Mutating a minibinder against the type IV secretion protein Rhs

The target is the bacterial type IV secretion protein Rhs, or possibly one domain of it.

Target sequence: MSPVERETIARREPIRKAEPTAELVRDFWRQMTRAYGSRVIDKRSAWEMRLVGMFLNRIKVLDETEFLRRYTTTIGKRIYTPFDVGVPHEHYSLWNQITVCVHEHQHVEQLLRDSWIKFAGRYLVSSAARAAYEAEAFRCNMELHFWRFGEIPDLKKLARRLEHYGCDQADIDMAERMLELSAATVRRGGIVNRASQKAISWLERHAPELKHEESE

Starting binder sequence: DDDDDDDSEERRSKFRVSVEKFARLALRFIDLLSSSSSSEETKERLREISRELFRAARPSLALISDDDEFEVFLFLALLSFREIRKISKR

Here is the predicted structure of the unmutated complex.
Amino acid sequence: MSPVERETIARREPIRKAEPTAELVRDFWRQMTRAYGSRVIDKRSAWEMRLVGMFLNRIKVLDETEFLRRYTTTIGKRIYTPFDVGVPHEHYSLWNQITVCVHEHQHVEQLLRDSWIKFAGRYLVSSAARAAYEAEAFRCNMELHFWRFGEIPDLKKLARRLEHYGCDQADIDMAERMLELSAATVRRGGIVNRASQKAISWLERHAPELKHEESE
Amino acid sequence: DDDDDDDSEERRSKFRVSVEKFARLALRFIDLLSSSSSSEETKERLREISRELFRAARPSLALISDDDEFEVFLFLALLSFREIRKISKR
């Protein structure tokens, strides 16, 4: 192998993407919560989350331990997380902690837009409304994924997460279509969700190294 | 001296206890209704349970001092009545 070929091969080796630090994740959550007037609460020790988990378990919708350990829940402007912000977690890598922060703050946007009572009422009562609200919030996940990795995530997999939200299959199929339509805008570099706009603006200023490198 | 903090913590503790009592009562009624046969007794029982749940909600409502507490209680109340309504339609 010639020296030129070896140098060419070495330049082709993939460069590891920068990873978010614990400090960046904590700073990110702080700026988002300040922007929205929201609060982060440890879900595992929140008495109200134990009551909700007890309800879901009793009515056989979801296991109480699974609810407390895996799911992030937003009530009003209170965001209940099963993880410590900035600490890797079985279900929430440091990047995923950034993504879920944006997702949950889109629910705050929905609350501000539709009022608390209408948002909560529709979300709790209607499978169709719940699927639509979650598809909108999952657009945040898509927008951040595209910013970070330059690709659209698996939209079928994303929409199927709604099975754990008690949504009917028809409403999950509708949510997948909503995400497919959103993907066209995201591929063109569009950022529709306000929570994502705030998040990406901040990340471009404070952690531009996390953004995917464009190639022509 | 943390007198204001102690009074606030006592009120928050009383609110928590009152919400817990409401939630446990709602779960007990859901269990009762789920085990009942369809009949006029079930309809009268539903009316009685609804009245008891509204009465049990009053201590929590009286203790609410901010939007966070209001939202937590209302979320639990909506969830409770949603489940009772589902059973009443069977």
């Amino acid at each position: 192998m010639s020296p030129v070929e070896r140098e060419t091969i070495a330049r082709r080796e993939p460069i590891r993407k920068a990873e978010p630090t614990a400090e960046l994740v904590r700073d990110f959550w702080r700026q988002m919560t300040r922007a929205y007037g929201s609060r982060v609460i440890d879900k595992r020790s929140a008495w109200e989350m134990r009551l909700v988990g007890m309800f879901l378990n009793r009515i056989k919708v979801l296991d109480e331990t699974e609810f407390l350990r895996r799911y992030t829940t937003t009530i009003g402007k209170r965001i209940y997380t099963p993880f410590d912000v900035g600490v890797p977690h079985e279900h929430y890598s440091l990047w995923n902690q950034i993504t879920v922060c944006v997702h949950e703050h889109q629910h705050v946007e929905q609350l501000l837009r539709d009022s608390w009572i209408k948002f909560a009422g529709r979300y709790l009562v209607s499978s169709a409304a719940r699927a639509a609200y979650e598809a909108e919030a999952f657009r945040c996940n898509m927008e951040l994924h595209f910013w970070r990795f330059g690709e659209i995530p698996d939209l079928k997999k994303l929409a199927r997460r709604l099975e754990h939200y008690g949504c009917d299959q028809a409403d999950i199929d509708m949510a997948e279509r909503m995400l497919e339509l959103s993907a066209a805008t995201v591929r063109r570099g569009g950022i529709v969700n306000r929570a994502s706009q705030k998040a990406i603006s901040w990340l471009e200023r404070h952690a531009p190294e996390l953004k995917h490198e464009e190639s022509e | 001296d943390d007198d204001d903090d102690d009074d606030s913590e006592e009120r928050r503790s009383k609110f928590r206890v009152s919400v817990e009592k409401f939630a446990r009562l709602a779960l007990r009624f859901i269990d009762l209704l789920s085990s009942s046969s369809s009949s006029e007794e079930t309809k009268e029982r539903l009316r009685e349970i609804s009245r008891e749940l509204f009465r049990a909600a009053r201590p929590s409502l009286a203790l609410i001092s901010d939007d966070d507490e209001f939202e937590v209680f209302l979320f639990l109340a909506l969830l409770s009545f949603r489940e009772i309504r589902k059973i009443s339609k069977r």

Every structure and outcome here is a computed prediction, and no affinity has been measured.

Variant 1. E71D shortens an acidic side chain in the binder's third helix, where E71 rests against the target's W116. With the binder modified through E71D, its predicted affinity holds steady. D71 keeps that contact and adds a hydrogen bond to W116, while the binder's A26 slips away from the target's F55. The new bond may do little more than replace one to water. The starting design remains the reference.

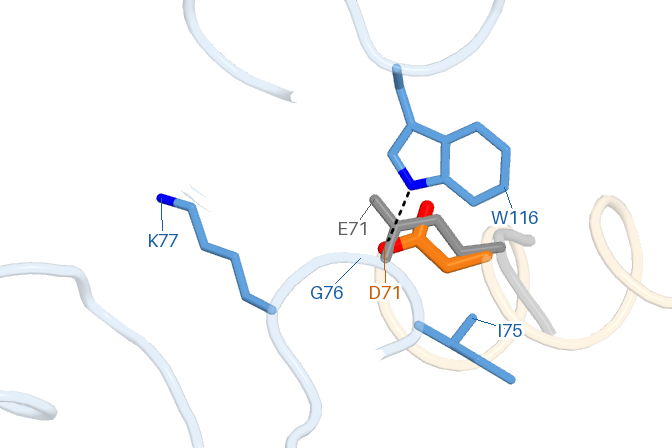
E71D is shown with target residues I75, G76, K77 and W116, with the old side chain in gray, the new one in orange and the target's residues in blue. These views use one predicted model apiece and draw its polar contacts as dashes; some don't hold up in repeat predictions, and the text doesn't count them.

Variant 2. E20W/E71I replaces two binder glutamates with hydrophobic residues. E20, in the first helix, lies against the target's L51, and E71 against its W116. After E20W/E71I, the predicted affinity is far lower. The binder can no longer be placed reliably on the target. A tryptophan may be too bulky beside L51, or isoleucine may fit poorly at 71, but the pair cannot be separated. Both are dropped.

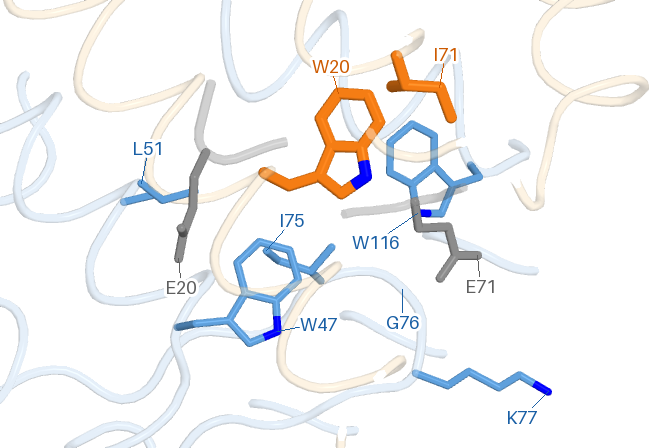
E20W/E71I is laid onto the earlier design's pose, with target residues W47, L51, I75, G76, K77 and W116.

Variant 3. A26F/I30N changes two residues a turn apart in the binder's first helix, both touching the target's F55. In this variant, predicted binding is much weaker than in the reference. No dependable arrangement of the complex emerges. Phenylalanine could crowd the space that alanine occupies, and asparagine puts a polar amide against an aromatic ring. Either might be responsible, and neither is kept.

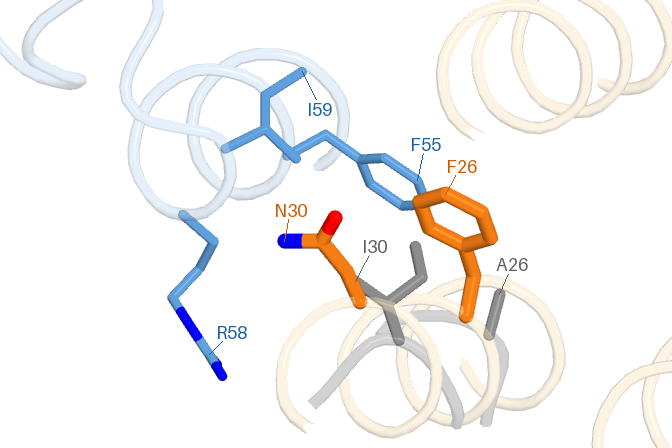
A26F/I30N is shown with target residues F55, R58 and I59.

Variant 4. E71P puts proline in place of the binder glutamate that meets the target's W116. I'd call E71P neutral for predicted binding. P71 turns to the target's I75 and G76, and the binder's F70 takes up contact with W116. The binder's I30 and L78 reach the target's I59 and A120, respectively, while its A26 and R82 lose their packing on F55 and L124. These shifts may cancel out. Proline often disrupts helices, but is perhaps tolerated this near the start of one. The reference is unchanged.

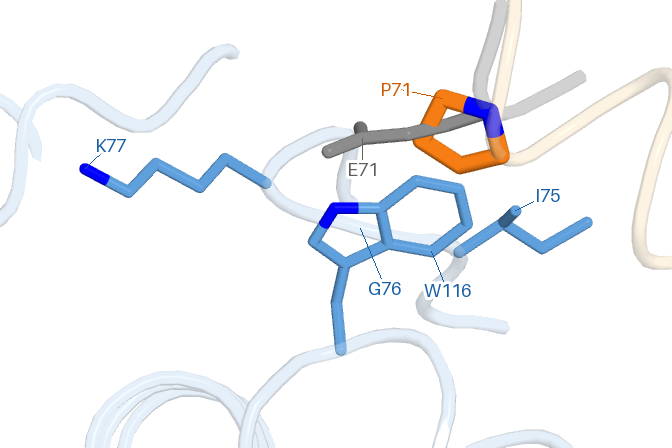
E71P is shown with target residues I75, G76, K77 and W116.

Variant 5. D31Q removes a charge from the binder's first helix, where D31 lies against the target's R58 and forms a salt bridge with it. Consider the prediction for this mutation, which is improved binding. Q31 has no persistent contact with the target. Elsewhere, the binder's R24 meets the target's M54 and its L78 meets A120, while its A26 loses F55. Exposed salt bridges often contribute little, and glutamine suits a helix better than aspartate does, so the benefit may be indirect. The D31Q design becomes the reference.

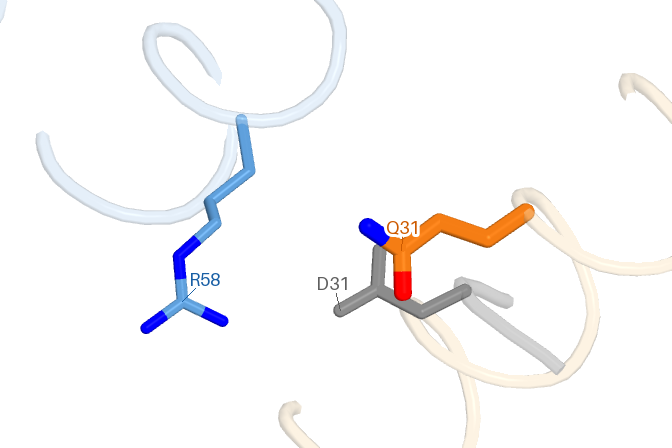
D31Q is shown with the target's R58.

Variant 6. V72A trims a valine in the binder's third helix that sits against the target's W47 and E48. The predicted outcome of V72A is a large loss of binding. The binder's position on the target becomes uncertain. A branched side chain of about valine's size may be needed to fill this spot, which alanine's lone methyl group cannot do. The reference keeps V72.

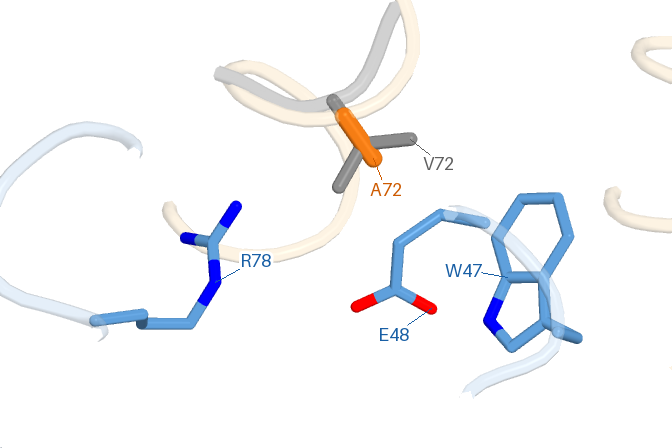
V72A is shown with target residues W47, E48 and R78.

Variant 7. A26D introduces a charge in the binder's first helix, where A26 now only grazes the target's F55. Through A26D, the binder's predicted affinity falls sharply. No convincing complex is modelled. Aspartate is costly to bury beside a hydrophobic ring and is a poor helix former. Together with variant 3, this suggests that position 26 needs a small, nonpolar residue even though it makes little contact. A26 stays.

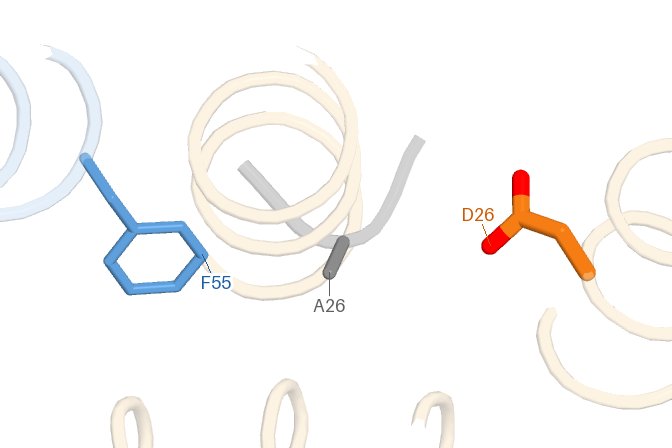
A26D is laid onto the earlier design's pose, with the target's F55.

Variant 8. D68L/L79Y alters two places along the binder's third helix. D68 forms salt bridges with the target's R39 and R78, and L79 rests on the target's F55. After D68L/L79Y, the predicted affinity is about the same. L68 lies against the target's E48 and R78, and Y79 spreads across its F55, L56 and I59. The binder's D67 takes over a salt bridge to R78, and its F70 and E71 gain contacts with the target's W116 and I75. However, the binder's A23, R24 and I30 lose their contacts with L51, M54 and F55, respectively. What the third helix gains, the first may be giving up. Neither mutation is carried forward.

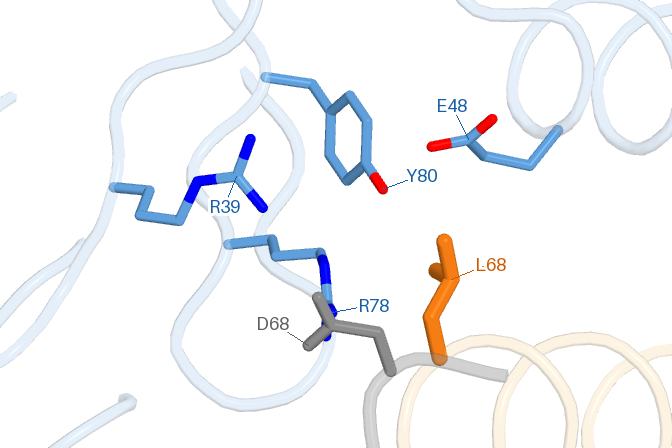
D68L is shown with target residues R39, E48, R78 and Y80.

Variant 9. L27A shrinks a leucine in the binder's first helix that contacts the target's M54, F55 and R58. In the L27A variant, predicted binding is much stronger than in the reference. A27 gives up M54 but still touches F55 and R58. The binder's Q31 now hydrogen-bonds to the backbone of R58, its D68 adds a backbone hydrogen bond with the target's R78, and its L79 reaches the target's L56. Leucine may have been propping the surfaces apart, so that a smaller residue lets both helices settle closer. The reference now carries L27A/D31Q.

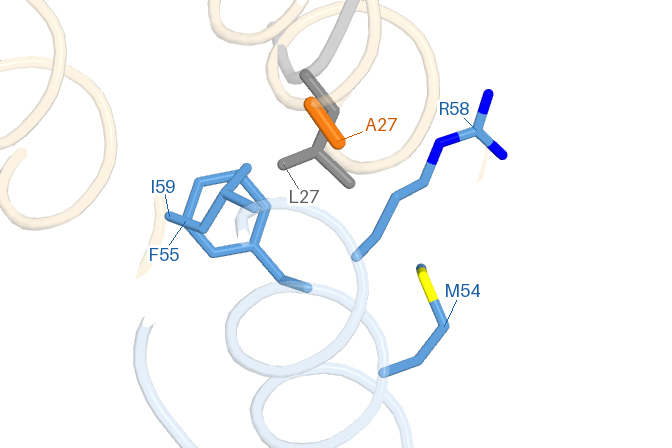
L27A is shown with target residues M54, F55, R58 and I59.

Variant 10. V72T/L74V changes two residues in the binder's third helix. V72 touches the target's W47 and E48, and L74 touches its W116. I'd call V72T/L74V a winner for predicted binding. T72 trades valine's packing for a hydrogen bond to the target's R78, and the smaller V74 stays against W116. Unlike the alanine of variant 6, threonine keeps valine's branched shape, and its hydroxyl plausibly suits the charged surroundings. The gain could come from either mutation or both, and both join the reference.

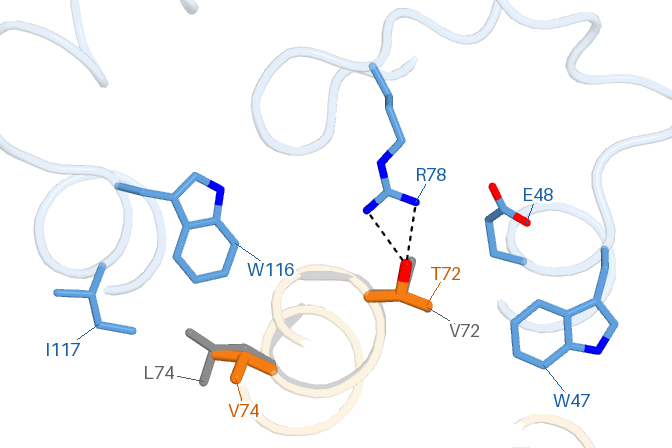
V72T/L74V is shown with target residues W47, E48, R78, W116 and I117.

Variant 11. Q31E returns a negative charge to the binder's first helix, where Q31 hydrogen-bonds to the backbone of the target's R58. Consider Q31E in the model, where it leaves binding essentially alone. E31 lies against R58 and forms a salt bridge with it in place of the backbone bond. The two interactions seem to be worth about the same. This also suggests that aspartate's drawback in variant 5 was its short reach or poor helix preference, more than its charge. Q31 is retained.

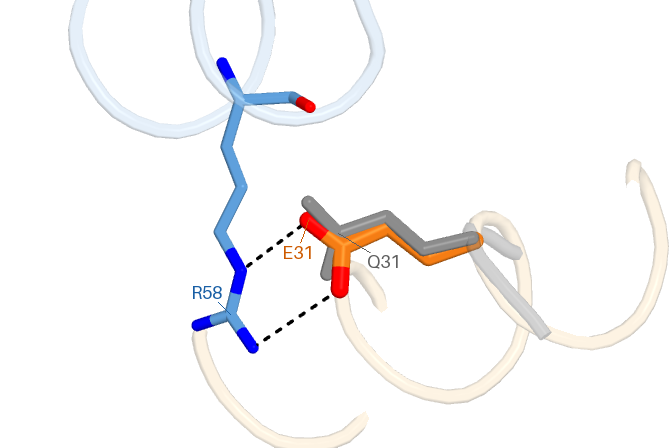
Q31E is shown with the target's R58.

Variant 12. E71V/F81Y acts near both ends of the binder's third helix, where E71 contacts the target's W116 and F81 contacts its V125. The predicted outcome is a large loss of binding. V71 touches the target's I75, G76 and W116, but Y81 finds no lasting partner, and the binder's V19 comes away from the target's W47. Tyrosine's hydroxyl may disturb the nonpolar contact with V125. Yet variant 2 also had a beta-branched hydrophobic residue at 71, so either mutation could be the cause. The reference stands.

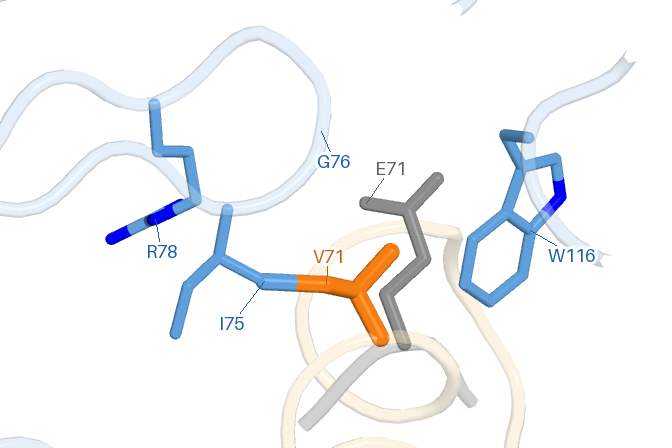
E71V is shown with target residues I75, G76, R78 and W116.

Variant 13. F15Y adds a hydroxyl to a ring in the binder's first helix that rests on the target's W47. With the binder modified through F15Y, its predicted affinity falls steeply. The model no longer settles on a trustworthy placement, so there are no new contacts to explain the result. The ring may occupy a snug, nonpolar space with no room or partner for a hydroxyl. F15 is kept.

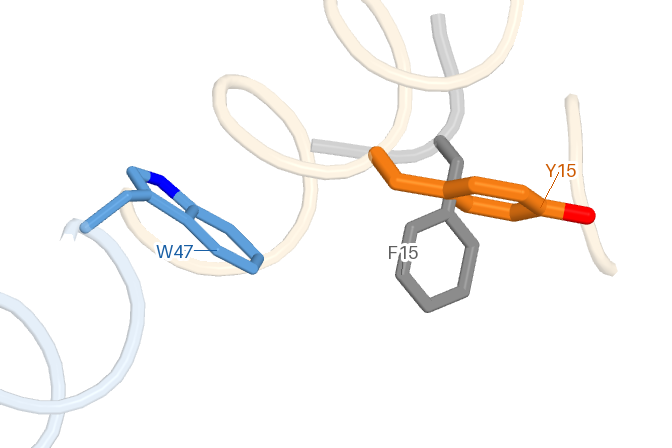
F15Y is laid onto the earlier design's pose, with the target's W47.

Variant 14. E71Y/R82K changes two charged residues in the binder's third helix. E71 meets the target's W116, while R82 lies against its L124, close to the like-charged R130. After E71Y/R82K, the predicted affinity is lower. Y71 contacts the target's G76 and W116, and K82 keeps both the contact with L124 and the positive charge near R130. These contacts do not explain the decline, which cannot be assigned to either mutation. Both are discarded.

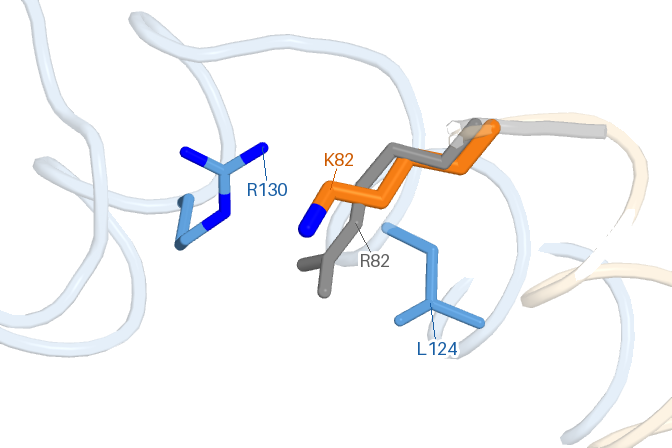
R82K is shown with target residues L124 and R130.

Variant 15. E71Q neutralizes the binder glutamate beside the target's W116 while preserving its size. In the E71Q variant, predicted binding is about as strong as in the reference. Q71 still rests on W116, and the binder's L76 picks up a contact with the target's V52. As with proline in variant 4, the negative charge appears dispensable here. The reference keeps E71.

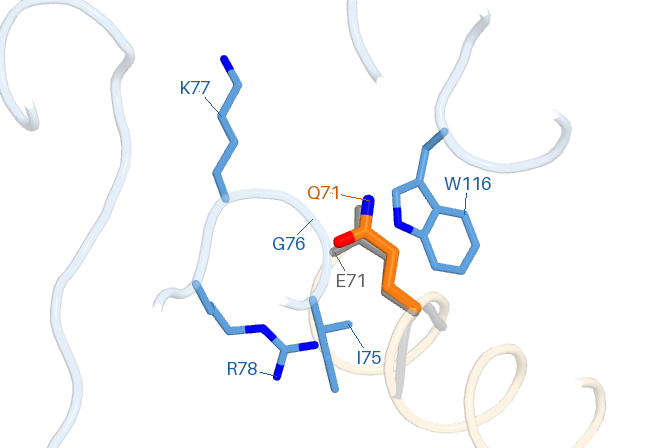
E71Q is shown with target residues I75, G76, K77, R78 and W116.

The best design overall is variant 10, which carries L27A/D31Q/V72T/L74V. It is predicted to bind far better than the starting design, and its interface is modelled with confidence.

Final binder sequence: DDDDDDDSEERRSKFRVSVEKFARLAARFIQLLSSSSSSEETKERLREISRELFRAARPSLALISDDDEFETFVFLALLSFREIRKISKR

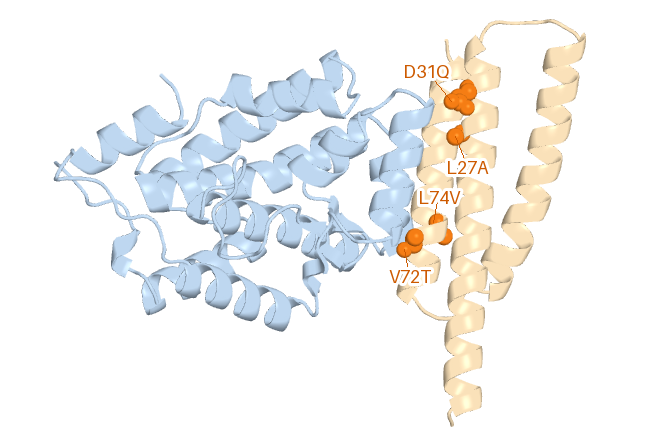
The whole final complex is shown with the target in pale blue, the binder in pale orange and the side chains that differ from the start as orange spheres.

The predictions favor a binder that fits two helices closely against a largely hydrophobic target surface. In the binder's first helix, F15, R16, V19 and E20 gather around the target's W47, with phenylalanine strongly preferred to tyrosine at 15. Binder residues E20 and A23 cover the target's L51. Near the target's F55 and R58, the predictions favor alanine at binder positions 26 and 27, with the nonpolar I30 alongside. Glutamine or glutamate serves at 31.

In the binder's third helix, the hydrophobic F75, L76, L78, L79 and F81 cover target residues including V52, F55, L56, I75, L124 and V125, while F70, E71 and V74 meet W116. Most of these positions are not tested singly. The target's R78 takes polar partners, namely the binder's D68 and a branched threonine at 72, whose predicted benefit is seen only together with V74. Binder position 71 accepts aspartate, glutamine or proline with no predicted gain.

The clearest things to avoid, by these predictions, are tyrosine at binder position 15, aspartate at 26, leucine's bulk at 27 and alanine at 72. Tryptophan at 20, phenylalanine at 26, asparagine at 30, tyrosine at 81, lysine at 82, and isoleucine, valine or tyrosine at 71 are suspect, but appear only in paired mutations. Overall, the predictions favor a close fit over larger side chains or added salt bridges.